The target is the bacterial ribosomal silencing factor RsfS: MEKKVKMIVDAILEKKGLNTVVIDLTEISPFTDYFIITTGISSVQTNAIKENIYRKLKKTYKNVNIEGENAGVWILMDYGDVVVHIFQQEERERYSLESLWADGKVTYIGDEDVS

The starting binder is a 124-residue nanobody: QVQLVESGGGLVQAGGSLRLSCAASRYVEFVLIDAWFRRAPGKEREFVALISWSTGRTYYADSVKGRFTISRDHAKNTVSLQMNSLRPEDTAVYYCAIGQLPAIVNREEDYDYWGQGTRVTVSA

Structure prediction before any mutation:
Amino acid sequence: MEKKVKMIVDAILEKKGLNTVVIDLTEISPFTDYFIITTGISSVQTNAIKENIYRKLKKTYKNVNIEGENAGVWILMDYGDVVVHIFQQEERERYSLESLWADGKVTYIGDEDVS
Amino acid sequence: QVQLVESGGGLVQAGGSLRLSCAASRYVEFVLIDAWFRRAPGKEREFVALISWSTGRTYYADSVKGRFTISRDHAKNTVSLQMNSLRPEDTAVYYCAIGQLPAIVNREEDYDYWGQGTRVTVSA
């Protein structure tokens, strides 16, 4: 797992992101290498996750496109080679993320801590 | 409501060039990919090229590599396809598309917005 992905996952876990999944797309996608998907229970938590990722990465990885902060139900952080999706649970279910997992190599983060 | 509008199609002789453009009627959030597809008469729609919105990474169908160039202008919010060394088999309706979620290169269902198409005809 690349250093960038590890930094992002650590930032997510520090803010109690739930059901965190890393999808390796390196064999199937030409536009990005990894998706990281996580869940926050509220717009406050989704934005806290986003801010922690941004703060930790901004010194090293300056180029990012961030969308969805106002509503906080789906926040996109596009670092190019890594794309982060921060959802509230209902929005995560609506986009049927299971189809993304069928196409990539999926790693579940903190499976023992997921409840 | 977002509308994508293609322009720049037309009739051109083999060996010639055309530049297609695609513009959105308003800003689209959550864009990951801009792409071009084409449909030739009697054929299925096929992938032509894509560009990553944030990084500018590009990917091309084998049939157009070295001849076509996809590009994006963030200031104008447009994506373009420069088509050089055109051949009669490039004759098709060309569609632009926007993907907001992960996409496999030629999977049409991964693209969320589509234009109505612009016709390109390449004569011998």

The site combines a target loop bearing P30 and F31, strands carrying F35, E67, W74, L76, D78 and V83, and a helical stretch from Y95 to W101, with D103 just beyond. At the start, the binder's CDR1 lies across the strands, CDR2 meets the loop, and CDR3 reaches target W74, Y95 and D103. Numbering runs sequentially along each chain rather than by an antibody scheme, and all mutations are in the binder. Every structure and binding effect here is computed, so none should be taken as a measurement.

Can V31T with I33A, both in CDR1, be regarded as beneficial for engaging the target?

Result: No, the pair is predicted to be inconsequential. Binder position 31 has no stable contact as either valine or threonine. I33 rests against target F31, and the shorter alanine gives that up, apparently at little cost. The starting design remains the running best.

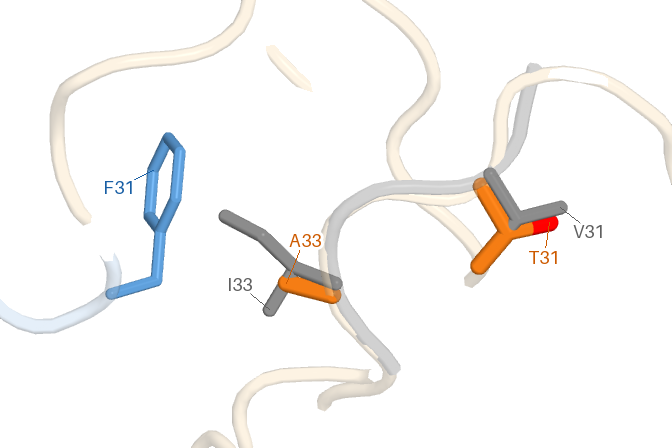
I33A and V31T are shown with target F31, with old side chains in gray, new ones in orange and target residues in blue. The close-ups each come from a single predicted structure, whose polar contacts are dashed; some don't hold up in repeat predictions, and the text doesn't count them.

How does a variant with Y27F and F30W in CDR1 compare with the running best?

Result: It is predicted to underperform. Binder Y27 hydrogen-bonds to target E67, while F30 bonds to the same glutamate through its backbone and nestles against target G68, W74 and L76. Phenylalanine lacks tyrosine's hydroxyl, and tryptophan needs more room than phenylalanine. Either could matter, but the variant cannot be placed reliably on the target, so its contacts are unknown.

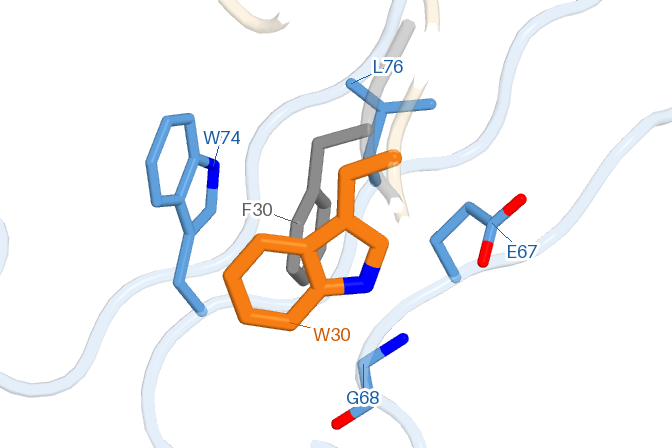
F30W is shown among target E67, G68, W74 and L76.

What are Y27M in CDR1 and A103G in CDR3 likely to do to binding?

Result: They are expected to diminish it, and the binding geometry becomes uncertain. Methionine cannot reproduce a hydroxyl's hydrogen bond to target E67. Binder A103 has no lasting contact to lose, though glycine may loosen its loop. Both variants that replace Y27 fare worse, which suggests the tyrosine matters, but neither changes it alone.

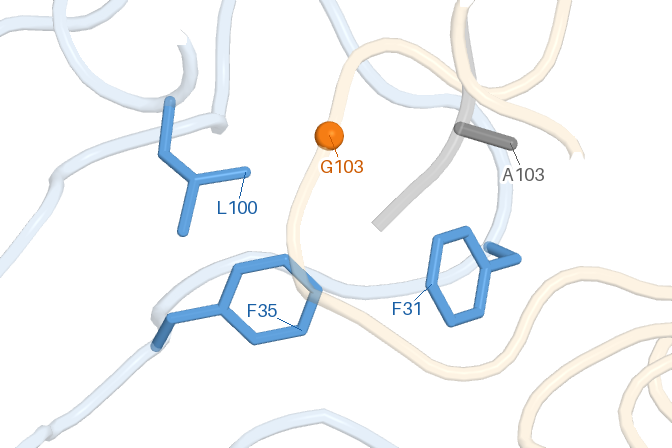
A103G is shown with target F31, F35 and L100.

True or false: with A103L alone, the binder no longer binds as well as the running best?

Result: False; it is predicted to bind better. Where alanine makes no steady contact, leucine reaches target L25 and L100. A longer nonpolar side chain plausibly buries hydrophobic surface that a methyl group leaves uncovered. Elsewhere, binder W53 gains contact with target N65. A103L is carried forward.

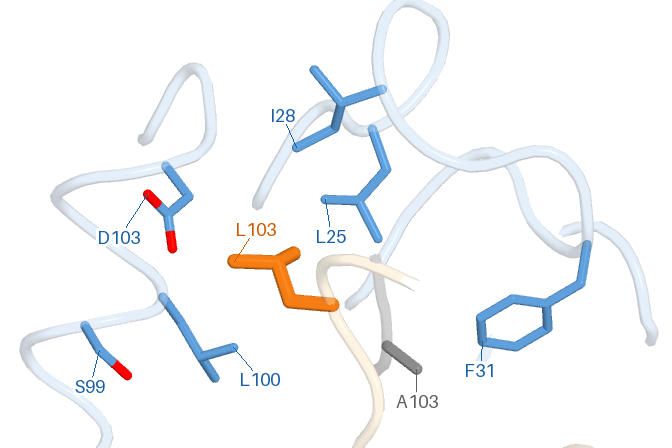
A103L is shown with target L25, I28, F31, S99, L100 and D103.

Would L50A in CDR2 with P102V in CDR3 be a step backward?

Result: No, the prediction is more like standing still. Binder L50 only grazes target P30 and F31, whereas A50 settles against F31. Binder position 102 leaves that ring and, as valine, just brushes target F35. Binder S52 and Y59 also pick up target F31, while L32 loses it and T55 loses target G80. Gains and losses may simply cancel, and the running best stays.

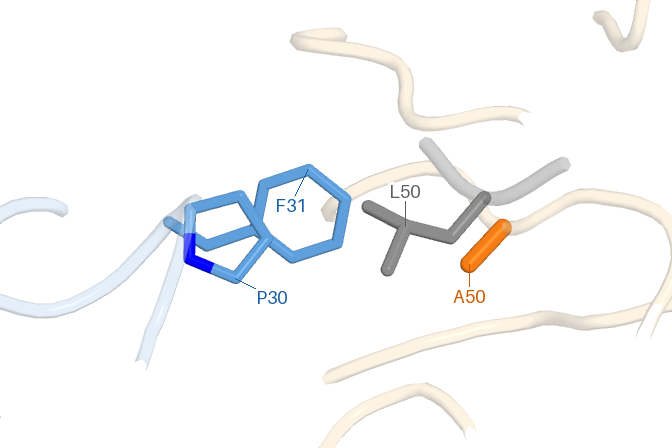
L50A is shown beside target P30 and F31.

Can E29R in CDR1 with R57W in CDR2 be counted as beneficial?

Result: No, the pair is predicted to be highly detrimental. Binder E29 sits near the like charge of target E67, so reversing it looks attractive on paper. R57, however, hydrogen-bonds to the backbone of target P30 and lies against F31, an arrangement that a rigid indole may not reproduce. No dependable complex emerges, and the two effects cannot be separated.

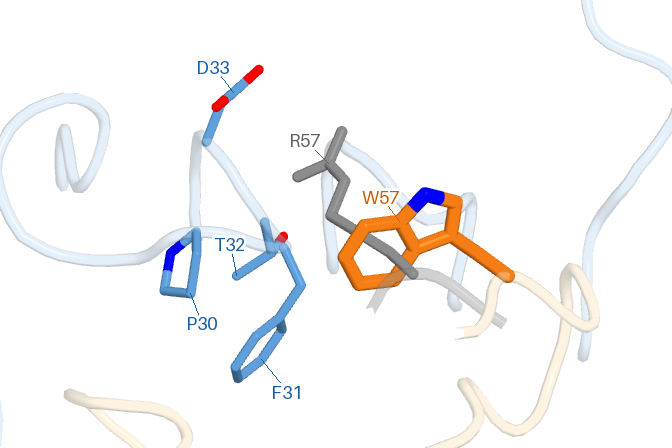
R57W is shown with target P30, F31, T32 and D33.

How does I104Y in CDR3 measure up against the running best?

Result: It is expected to outperform it. Isoleucine touches only target D103. Tyrosine keeps that contact, reaches target I28 and hydrogen-bonds to both the side chain and the backbone of D103. A ring tipped with a hydroxyl seems suited to this spot, where nonpolar and polar surfaces meet. I104Y joins A103L in the running best.

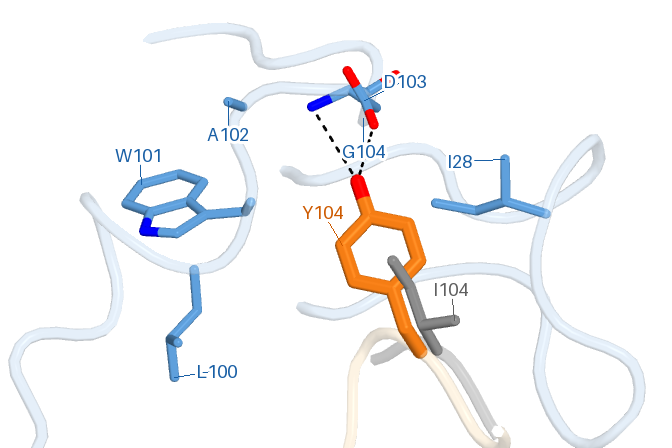
I104Y is shown with target I28 and the stretch from L100 to G104.

What's L101Y in CDR3 likely to do to binding?

Result: Likely diminish it greatly, by this prediction. Binder L101 fits against target W74, H85 and Y95. Tyrosine keeps W74 and Y95 but trades H85 for target L100. Binder R107 gains a salt bridge to target D103, yet Y104 loses its hydrogen bond to that side chain and T55 leaves target G80. The larger ring may fit poorly and shift the whole binder, so leucine appears the better match and stays.

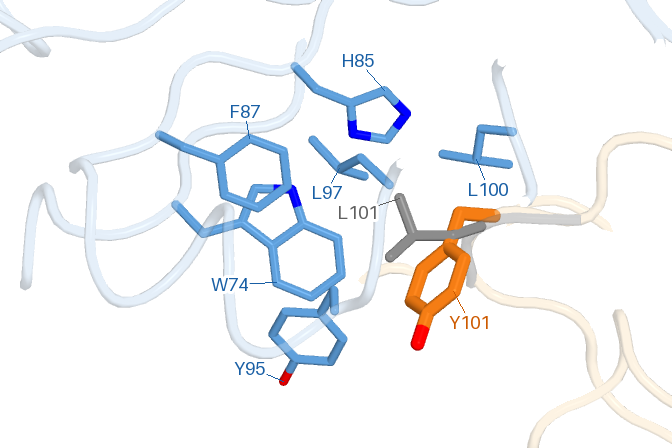
L101Y is shown among target W74, H85, F87, Y95, L97 and L100.

True or false: with Q100R and D110Q in CDR3, the binder holds the target less well than the running best does?

Result: False; its predicted binding is far better. Binder Q100 only skims target W74 and H85, whereas arginine lies against W74, as its flat, cationic tip often does with aromatic rings. Binder D110 hardly reaches target L100, but the longer glutamine contacts it and hydrogen-bonds to its backbone. Binder R107 also gains a salt bridge to target D103, while Y104 loses its bond to that side chain and L32 loses contact with target D78. Neither mutation can claim the gain alone, and both are carried forward.

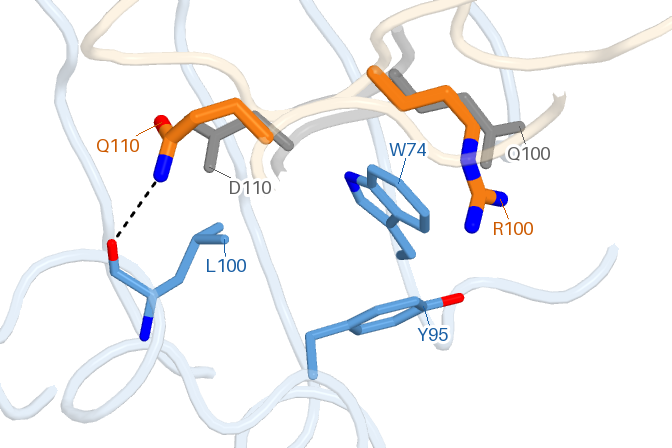
Q100R and D110Q are shown with target W74, Y95 and L100.

Would L32K in CDR1 be a step backward for this binder?

Result: Yes, modelled binding worsens sharply. Binder L32 sits in a hydrophobic cluster of target F31, F35, L76 and V83. With lysine there, no trustworthy binding arrangement is found. The likely reason is the cost of burying a charge among nonpolar groups, which nearby target D78 apparently does not offset.

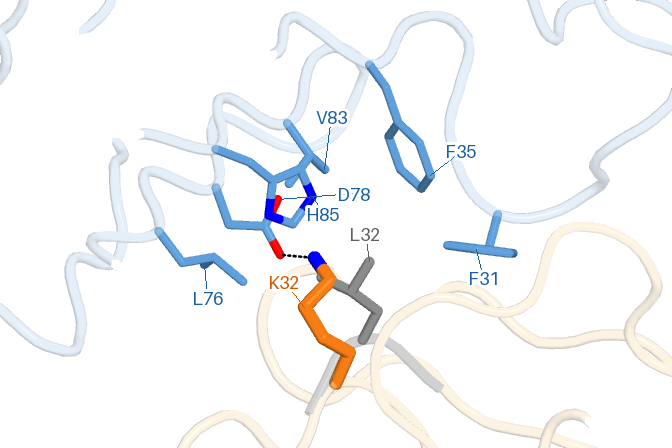
L32K is shown among target F31, F35, L76, D78, V83 and H85.

Can T55V in CDR2 with R107Y in CDR3 be regarded as beneficial?

Result: No, the computed effect is detrimental. Valine, similar in shape to threonine, preserves the contact with target G80. Tyrosine gives up binder R107's salt bridge to target D103 and finds no stable partner. That loss is a plausible cause, though it is not isolated here, and a new salt bridge from binder R57 to target D33 does not rescue the variant.

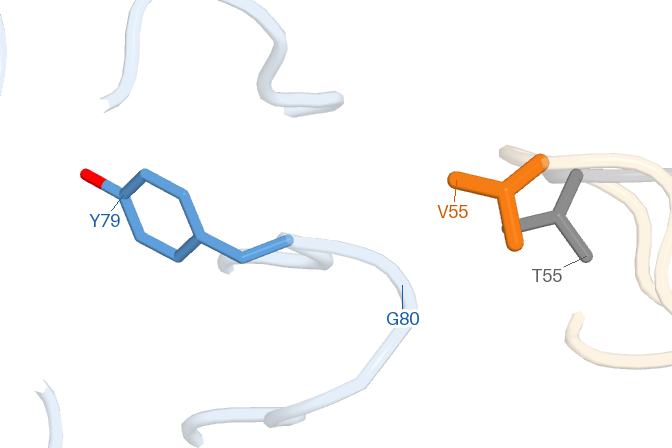
T55V is shown beside target Y79 and G80.

How do R57Y in CDR2 and P102W in CDR3 affect the binder relative to the running best?

Result: It is predicted to underperform by a wide margin. Locally, little looks amiss: Y57 keeps the hydrogen bond to the backbone of target P30 and adds packing against P30 and F31, while W102 touches target F31 as proline does. Elsewhere, though, binder L32 and V105 both lose target F31, and T55 loses target G80. Two bulky rings around one phenylalanine may crowd out its other partners.

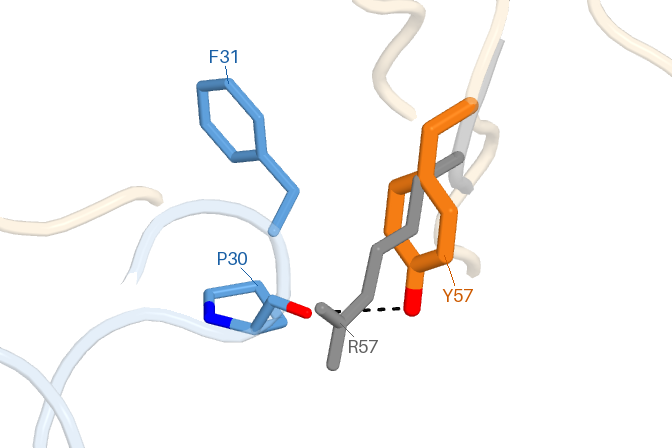
R57Y is shown with target P30 and F31.

What's E29N in CDR1 likely to do to binding?

Result: It is expected to diminish it severely. Asparagine removes the like charge near target E67 and makes only glancing contact with it, but binder Y27 loses its hydrogen bond to that glutamate. E29 may help hold CDR1 in shape, which would also fit the earlier variant containing E29R. The contacts alone do not explain so large a drop.

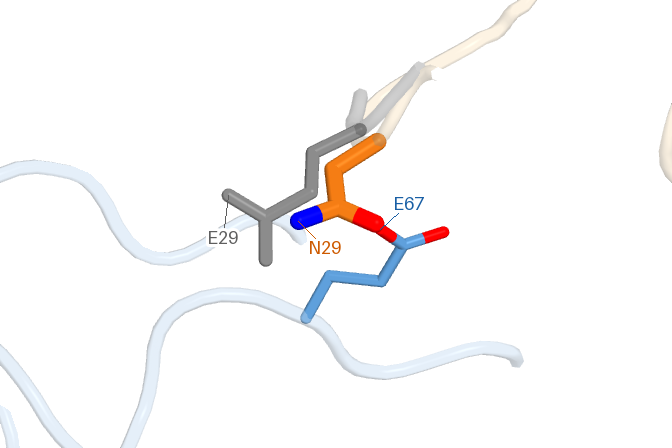
E29N is shown beside target E67.

True or false: with R57S in CDR2 and R100G in CDR3, the binder no longer binds as well as the running best?

Result: True, it is predicted to bind far less well. Binder R57 bonds to the backbone of target P30, and R100 leans on target W74. Serine and glycine probably lack the reach to replace them, and glycine may also slacken CDR3. The variant's placement is too uncertain to show which change matters more.

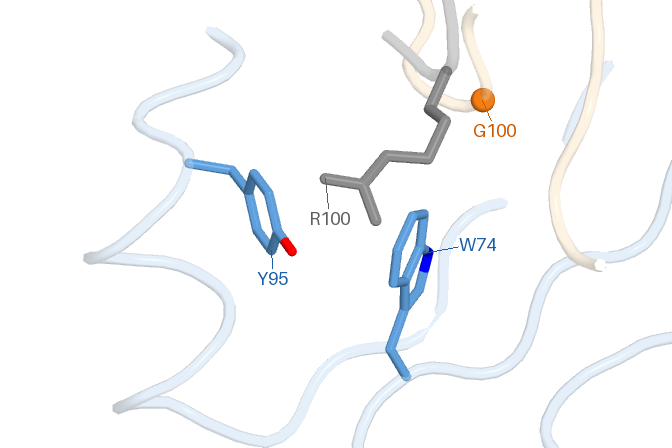
R100G is shown with target W74 and Y95.

Would L32Y in CDR1 with L101F in CDR3 set this binder back?

Result: Yes, computed binding becomes much worse, with no reliable docked arrangement. Binder L32 fits among target F31, F35, L76 and V83, and L101 against target W74, H85 and Y95. Flat rings may be too large for spaces that suit leucine. That reading agrees with L101Y, although L32Y is not tested alone.

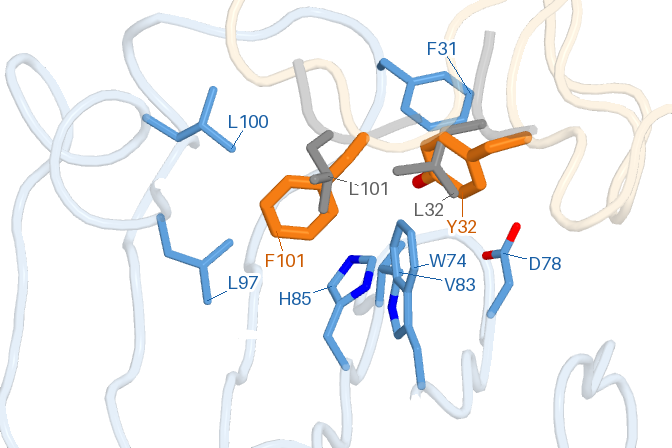
L101F and L32Y are shown with target F31, W74, D78, V83, H85, L97 and L100.

Can I33W in CDR1 with R100F in CDR3 be considered beneficial?

Result: No, the pair is predicted to be strongly detrimental, and its position on the target is unresolved. Binder I33 touches target F31; shrinking it is tolerated in the earlier pair, but tryptophan may overfill the space. Phenylalanine could in principle stack on target W74, yet it lacks the charge and flexibility of binder R100. Either mutation, or both, could be responsible.

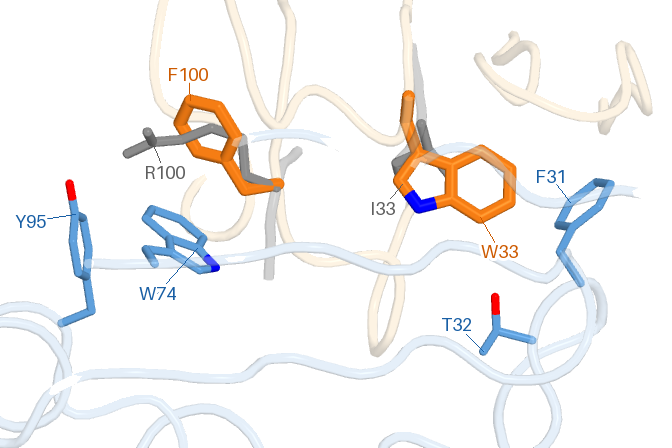
I33W and R100F are shown with target F31, T32, W74 and Y95.

How does Y59K in CDR2 compare with the running best?

Result: It is expected to underperform. Lysine still touches target P30, as tyrosine does, and binder L50 gains contact with that proline, so the contacts offer no clear explanation. Perhaps an aromatic face complements the proline ring better than a flexible, charged chain does. The tyrosine is retained.

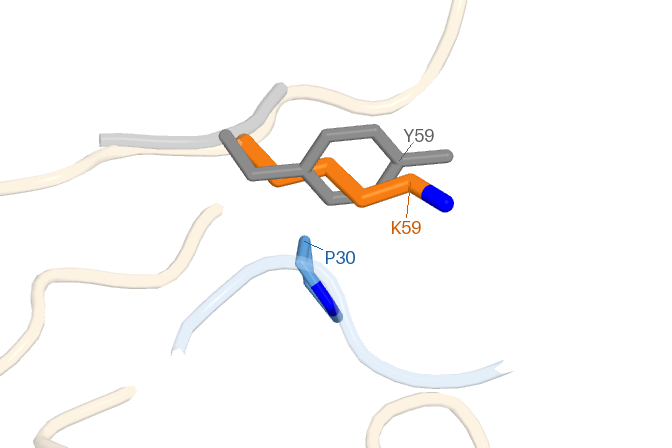
Y59K is shown beside target P30.

The best design overall carries Q100R, A103L, I104Y and D110Q, and is predicted to bind far better than the start, with a confidently modelled interface: QVQLVESGGGLVQAGGSLRLSCAASRYVEFVLIDAWFRRAPGKEREFVALISWSTGRTYYADSVKGRFTISRDHAKNTVSLQMNSLRPEDTAVYYCAIGRLPLYVNREEQYDYWGQGTRVTVSA

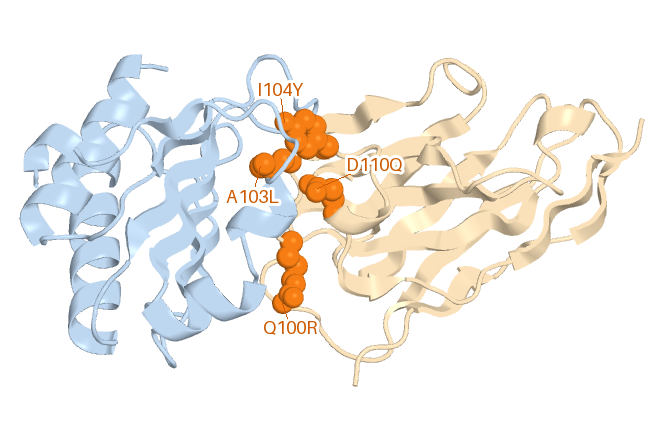
The whole final complex is shown with the target in pale blue, the binder in pale orange and the side chains that differ from the start as orange spheres.

So what does RsfS want from a binder? The predictions favor a closely fitted hydrophobic center: binder F30 against target W74 and L76, L32 among target F31, F35, L76 and V83, and L101 against target W74, H85 and Y95. They also favor more reach in CDR3. Leucine at binder position 103 ends up against target L25, F35 and W101, and tyrosine at 104 keeps its contact with target I28, although its hydrogen bonds do not persist in the final model.

Around that center, the predictions favor binder R100 and Q110 as a pair, meeting target W74 and L100 respectively. They support keeping binder Y27 bonded to target E67, R57 and Y59 at target P30, R107 paired with target D103, and E29 despite its like-charged neighbor. They disfavor a positive charge at binder position 32 and aromatic rings at 101. Less certainly, since the mutations come in pairs, they warn against bulkier rings at 30 and 32, crowding around target F31, and cutting back the arginines at binder positions 57 and 100.